The target is a bacterial DUF1801 domain-containing protein.

Target sequence: MMPNAFASIDEYLAAVADPRQRATLEKLRRTIKSTVPHAEECFSYGMPAFRVGKPLVAFAAARRHCALYPMSGRIIAELADELSKFDTSKGTIRFQPERPPSAALLRRIIRARLAEIESATSKKSAKGKSVKKKCAKAKTANGKSVKKKTAKNK

Starting minibinder: SKQAFMLLNILDGIQREVDEGGIKDEKLKKELKKNVEKAKEKIKKNPDSELEEEEKEIEEFAYILFEQQ

Predicted structure:
């Protein structure tokens, strides 16, 4: 358990001095929760965040902008066209509180990250079990080239 | 000062993740820890400044951790 200066996202948002940033980040928080209702509120790197086992997304109020962190460099690259209006880096989407990502774009970002988390978990479990079972099945496929050679003896 | 407090809280969180996280590259781990400490000292020295450069450094530190996870 990592101690953090804020006990909750409510406490964090209460400490955000700019009421426009506070209102916009509260709305962003509600959109994340409605998109992934089983996600848990938490802090990641001292920033308010959501997790589904692994970190889903994080967000923060910076001095002169709001920031969204999809916790993935791939998502920002994949959505580069949709994010062209925003100031971005490899892991950060920056926006003014008056012009946040639309709810639809935000949901796309969140769902893309959720799919990454779910794919990585399934891949590791399936890889472990698949390796054992696939080794047992390899011997039945050998006949493909032998049978075709026999058929072509003519 | 309020901004300085929030940035220091983030840097403390990044430092804890580096200490507890799975950064396998020992050279990268040492470099990141050093840079986090430098950023904390810069903020403590001038807590009422704009801190824009320090905000960008923090985003870079977080991205490094994203890539390791």
């Amino acid at each position: 358990m990592m101690p953090n200066a804020f006990a909750s996202i409510d406490e964090y948002l209460a400490a955000v001095a700019d009421p426009r940033q506070r209102a916009t980040l509260e709305k962003l928080r509600r959109t994340i929760k409605s998109t992934v209702p089983h996600a848990e509120e938490c802090f990641s790197y001292g920033m308010p965040a959501f997790r589904v086992g692994k970190p889903l997304v994080a967000f923060a109020a910076a001095r002169r902008h709001c920031a969204l962190y999809p916790m993935s460099g791939r998502i920002i690259a994949e959505l580069a066209d949709e994010l062209s209006k925003f100031d971005t880096s490899k892991g950060t989407i920056r926006f003014q509180p008056e012009r946040p990502p639309s709810a639809a774009l935000l949901r796309r970002i969140i769902r893309a990250r959720l799919a990454e988390i779910e794919s990585a978990t399934s891949k590791k479990s399936a890889k472990g079990k698949s390796v054992k079972k696939k080794c047992a099945k390899a011997k039945t496929a050998n006949g493909k080239s032998v049978k075709k050679k026999t058929a072509k003896n003519k | 000062s309020k901004q300085a407090f929030m940035l220091l809280n983030i840097l403390d969180g990044i430092q804890r993740e580096v200490d507890e996280g799975g950064i396998k590259d020992e050279k990268l781990k040492k470099e990141l820890k050093k840079n986090v400490e430098k950023a904390k000292e810069k903020i403590k020295k001038n807590p009422d400044s704009e801190l824009e450069e320090e905000e960008k450094e923090i985003e870079e530190f977080a991205y490094i951790l994203f890539e390791q996870q």

Every structure and every effect on binding described here is predicted by computer, not measured.

## Glutamine at position 9

The first edit is N to Q at position 9, in the binder's first helix. N9 rests on target A5 and hydrogen-bonds to target N4 and the backbones of A5 and G46. The edit is predicted to impair binding. Q9 still touches A5 but loses those bonds, probably because the longer side chain puts its amide out of register. The starting design remains the template, the best design so far.

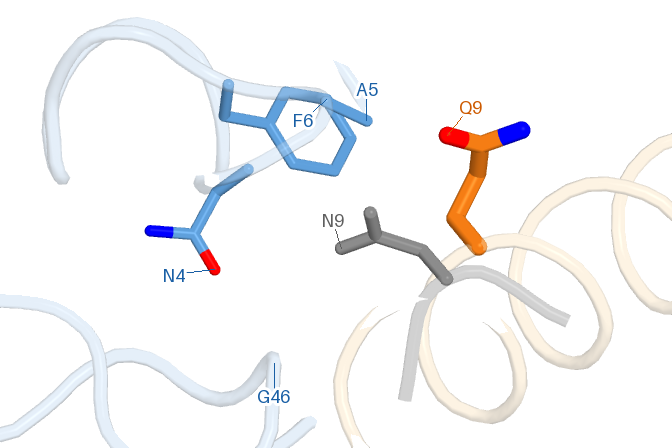
N to Q at binder position 9, with the old side chain gray, the new one orange, and target N4, A5, F6 and G46 blue. Dashes in these pictures mark polar contacts in a single prediction; the discussion ignores those that don't recur across predictions.

## Alanine at position 14

This variant changes I to A at position 14, where the first helix lies against target Y45. Predicted binding is severely impaired. The alanine hardly reaches Y45, and new hydrogen bonds from binder E59 and Q69 apparently cannot make up for the lost hydrophobic contact. The template keeps I14.

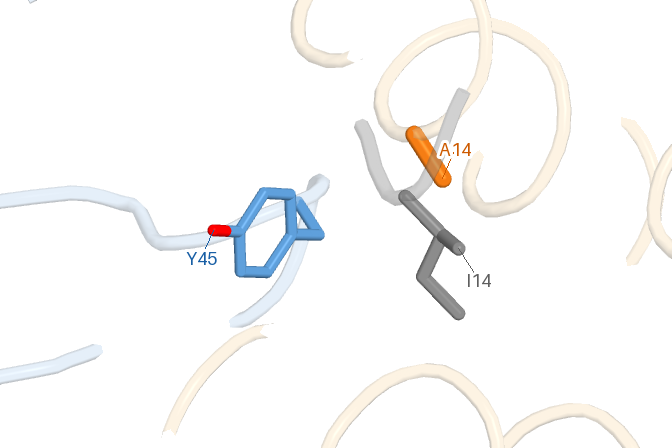
I to A at binder position 14, beside target Y45.

## Threonine at position 9

The edit N to T at position 9 again replaces the amide that bonds to target N4, A5 and G46. It is predicted to impair binding greatly and is dropped. T9 touches A5 without forming those bonds. With both glutamine and threonine falling short, the site seems to need asparagine's particular reach and geometry.

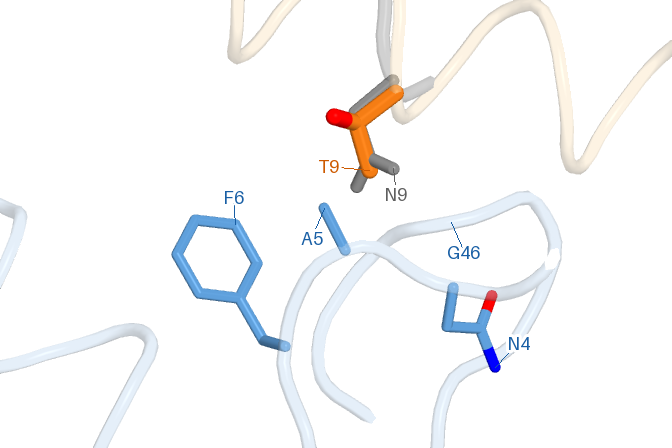
N to T at binder position 9, with target N4, A5, F6 and G46.

## Methionine at position 3

Near the start of the first helix, Q to M at position 3 replaces a residue that leans on target R63 and hydrogen-bonds to it. Binding is predicted to improve greatly. M3 gives up the bond but lies against both A62 and R63, while binder R16 gains contacts with target M1 and M2. A flexible, nonpolar side chain probably suits alanine's methyl group and arginine's hydrocarbon stem. This variant becomes the template.

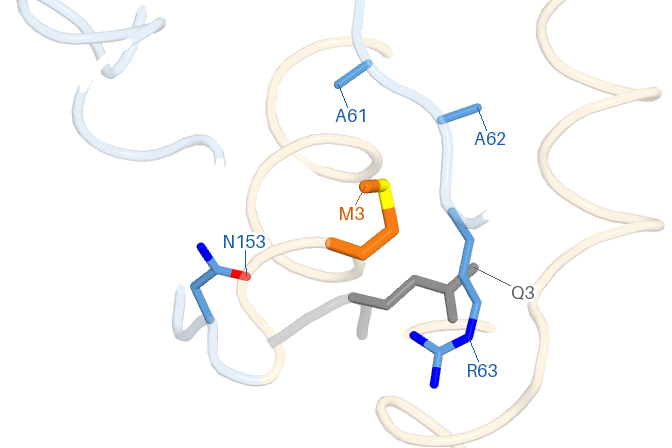
Q to M at binder position 3, with target A61, A62 and R63.

## Isoleucine at position 66

In the third helix, F to I at position 66 removes a ring that touches target Y45, Y69, M71 and G91. Predicted binding is essentially unchanged. I66 meets target M71 and S72, and binder Y63 picks up G91, suggesting that a smaller hydrophobic residue can serve here. The template keeps F66.

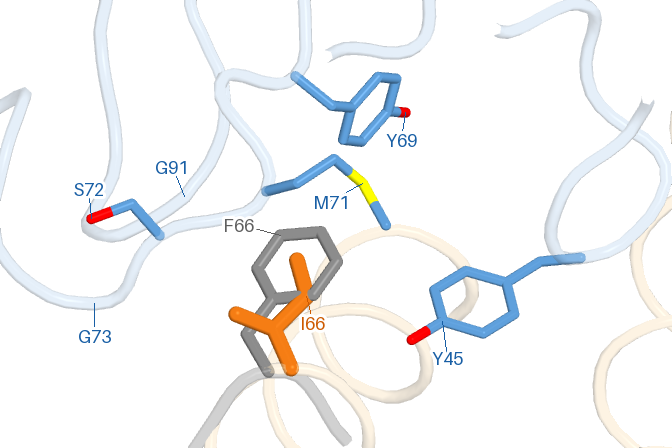
F to I at binder position 66, among target Y45, Y69, M71, S72 and G91.

## Glutamine at position 2

Next is K to Q at position 2, where the first helix only grazes target A15. Little effect on binding is predicted. Q2 hydrogen-bonds to the backbone of A15, but a bond at the helix tip may do little more than replace one to water. K2 stays.

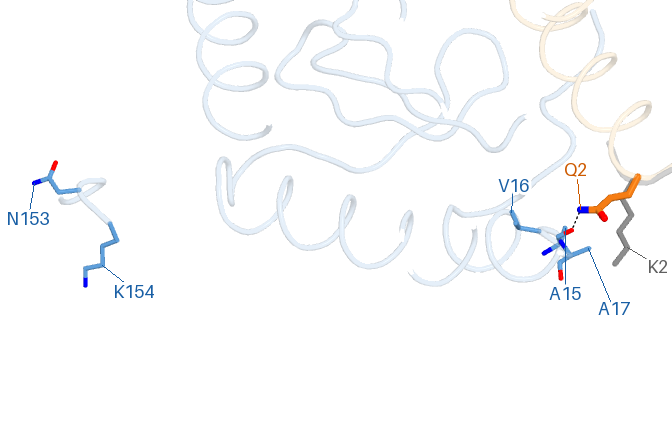
K to Q at binder position 2, near target A15, V16 and A17.

## Serine at position 14

With I to S at position 14, a small polar residue replaces the side chain resting on target Y45. This is predicted to impair binding sharply. S14 only brushes the ring, and binder R16 loses contact with target M1. As with alanine, the likely cause is too little nonpolar bulk against Y45. The edit is discarded.

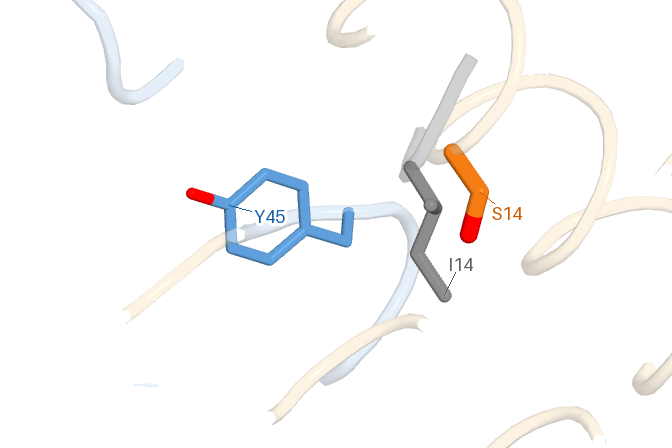
I to S at binder position 14, beside target Y45.

## Histidine at position 5

The edit F to H at position 5 swaps the first-helix ring that sits on target A5 and F6. A large impairment of binding is predicted. H5 finds no lasting contact and the binder shifts: its M6 leaves target F6, and its N9 loses the bonds to target N4 and A5. That wider disturbance may matter more than losing the phenyl ring itself. F5 is retained.

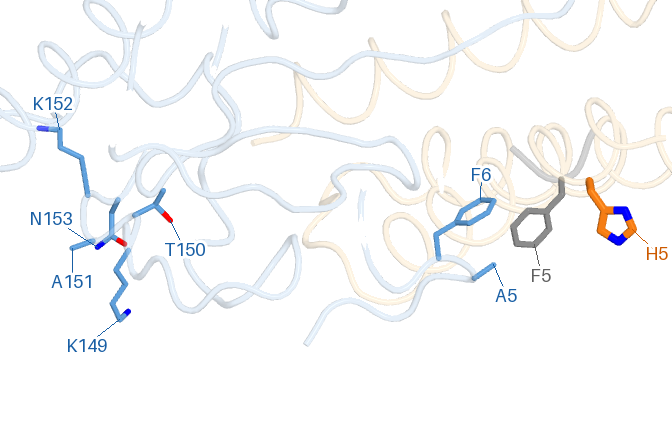
F to H at binder position 5, with target A5 and F6.

## Glutamine at position 59

This variant has E to Q at position 59, in the third helix. E59 forms a salt bridge with target R94, hydrogen-bonds to S89 and touches T92. Binding is predicted to hold steady. Q59 hydrogen-bonds to target H65 and R94 and rests on Y69 and T92, so neutral contacts apparently can replace the charge pair. The template is unchanged.

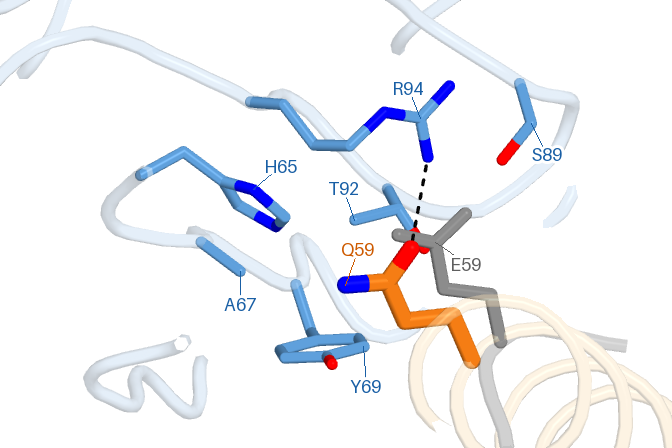
E to Q at binder position 59, with target H65, Y69, S89, T92 and R94.

## Asparagine at position 59

The edit E to N at position 59 both shortens and neutralizes the partner of target S89, T92 and R94. Predicted binding stays about the same. N59 loses S89 and R94 but touches target Y69 and T92, and a hydrogen bond to Y69 may compensate. E59 stays.

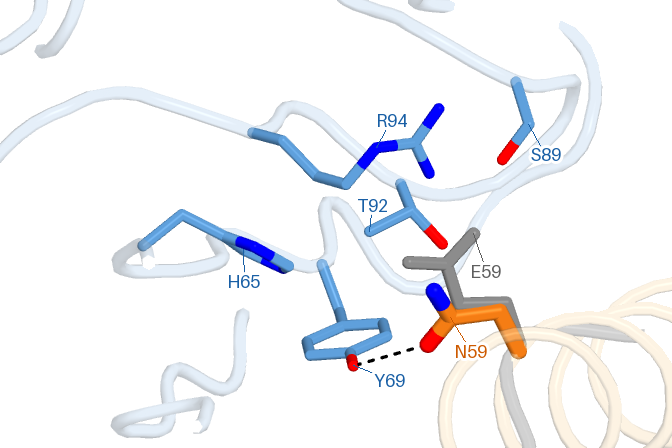
E to N at binder position 59, with target Y69, S89, T92 and R94.

## Valine at position 62

Further along the third helix, A to V at position 62 enlarges a residue with no consistent target contact. The edit is predicted to improve binding. V62 settles against target Y45 and Y69, which binder F66 no longer touches. The added methyl groups probably fill space beside these rings that alanine leaves open. The new template carries both M3 and V62.

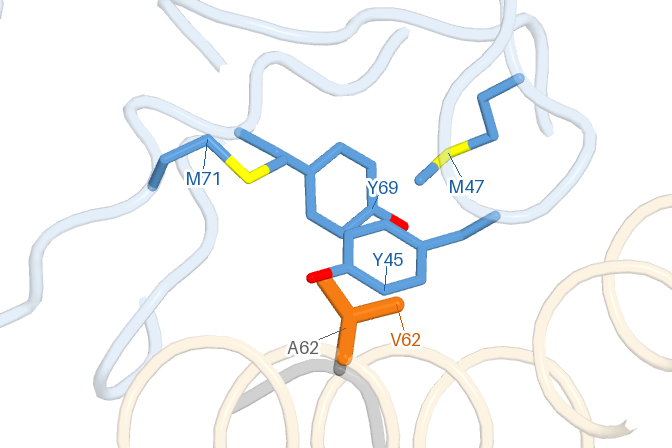
A to V at binder position 62, with target Y45, M47, Y69 and M71.

## Isoleucine at position 20

The edit E to I at position 20 alters a first-helix residue that touches target M1. No real change in binding is predicted. I20 makes no stable contact, and binder R16 comes away from target P3, so these contacts with the target's N-terminus seem to contribute little. E20 is kept.

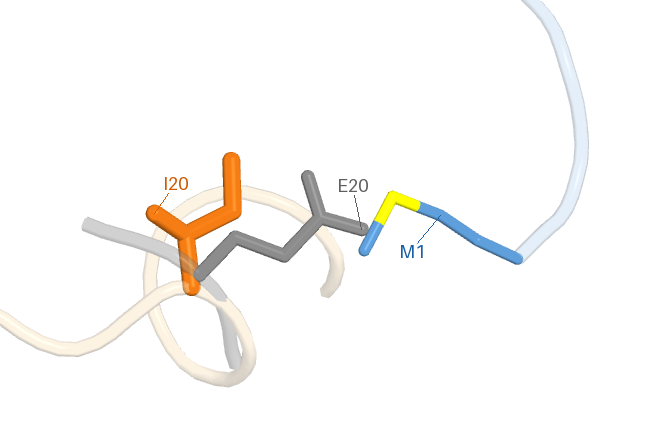
E to I at binder position 20, near target M1.

## Aspartate at position 59

Here E to D at position 59 shortens the acid that contacts target Y69, S89, T92 and R94. The variant is predicted to bind about as well as the template. D59 keeps the R94 salt bridge and hydrogen-bonds to Y69 instead of S89, apparently an even trade. The edit is not carried forward.

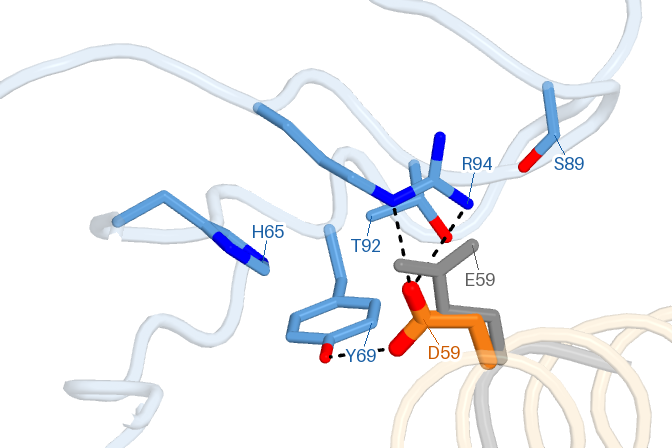
E to D at binder position 59, with target Y69, S89, T92 and R94.

## Alanine at position 5

The edit F to A at position 5 removes the ring lying on target A5 and F6. Predicted binding is largely unaffected. The alanine has no steady partner, but binder M6 and N9 keep their contacts. The ring thus looks dispensable in this template, and histidine's effect in the earlier one more likely came from disturbing its neighbors. F5 remains.

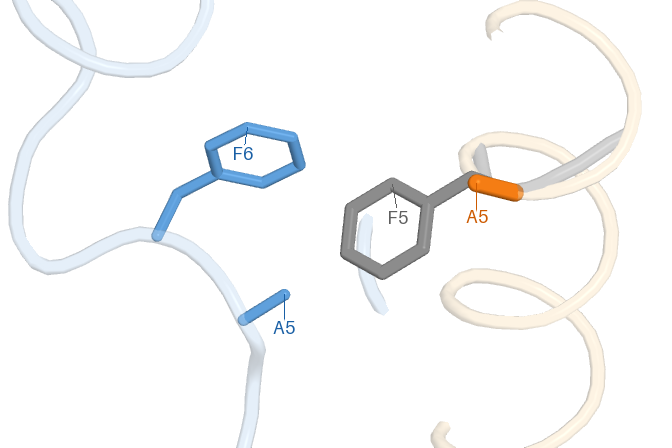
F to A at binder position 5, with target A5 and F6.

## Threonine at position 59

With E to T at position 59, a short, branched residue replaces the glutamate bonded to target S89 and R94. This is predicted to impair binding. T59 still touches target Y69 and T92, but binder F66 loses target G91. Unlike E, Q, N and D, threonine makes no hydrogen bond or salt bridge to the target here, which plausibly explains the difference. The template keeps E59.

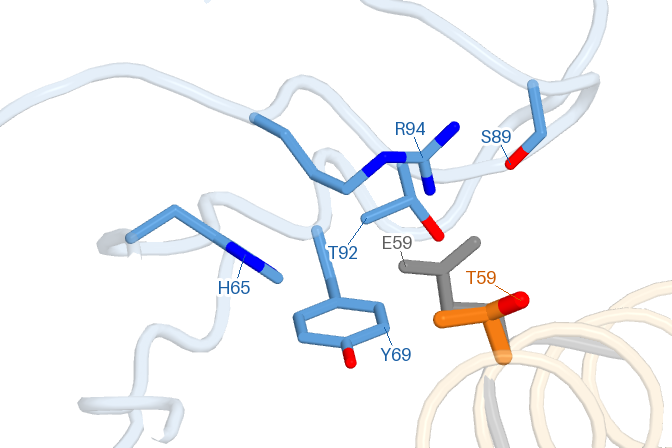
E to T at binder position 59, with target Y69, S89, T92 and R94.

## Asparagine at position 12

In the first helix, D to N at position 12 neutralizes a residue resting on target M2. Binding is expected to stay much the same. N12 keeps that contact, suggesting that the charge matters little. The edit is not adopted.

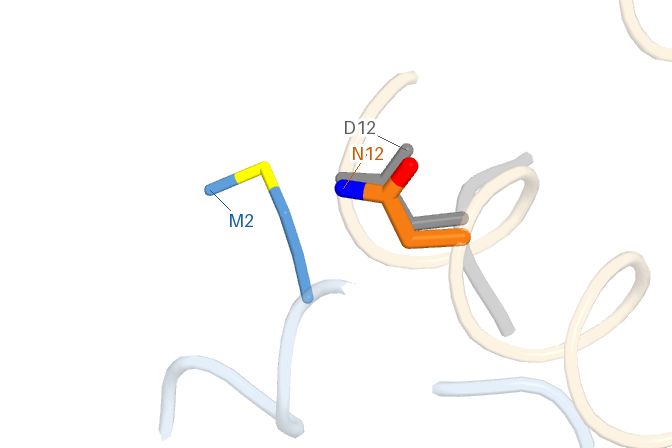
D to N at binder position 12, beside target M2.

## What the predictions favor

The best design combines Q to M at position 3 with A to V at position 62, and is predicted to bind far better than the starting design.

Final sequence: SKMAFMLLNILDGIQREVDEGGIKDEKLKKELKKNVEKAKEKIKKNPDSELEEEEKEIEEFVYILFEQQ

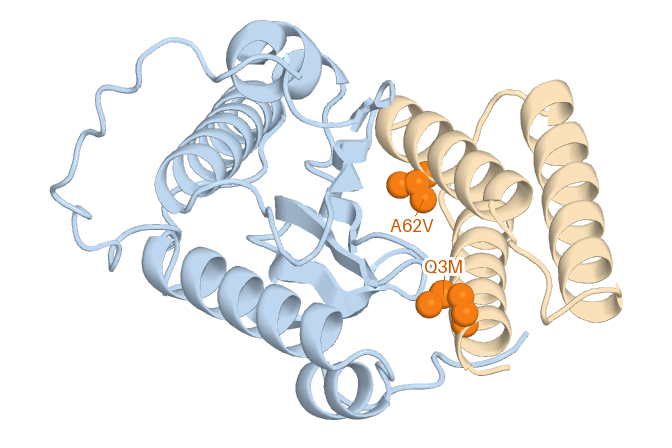
The final complex, with the target pale blue, the binder pale orange, and binder M3 and V62 as orange spheres.

The modelled interface rests mainly on the binder's first and third helices. In the first, the predictions favor methionine at position 3 against target A62 and R63, asparagine at position 9 bonding to target N4, A5 and G46, and a bulky nonpolar residue such as isoleucine at position 14 on target Y45. In the third, they favor valine at position 62 against target Y45 and Y69, and an acid or amide at position 59 that can bond to the patch around target Y69 and R94.

Binder positions 2, 12, 20 and 66 tolerate the edits tried, and position 5 accepts alanine. The choices to avoid, according to the predictions, are glutamine or threonine at position 9, small residues at position 14, histidine at position 5 and threonine at position 59.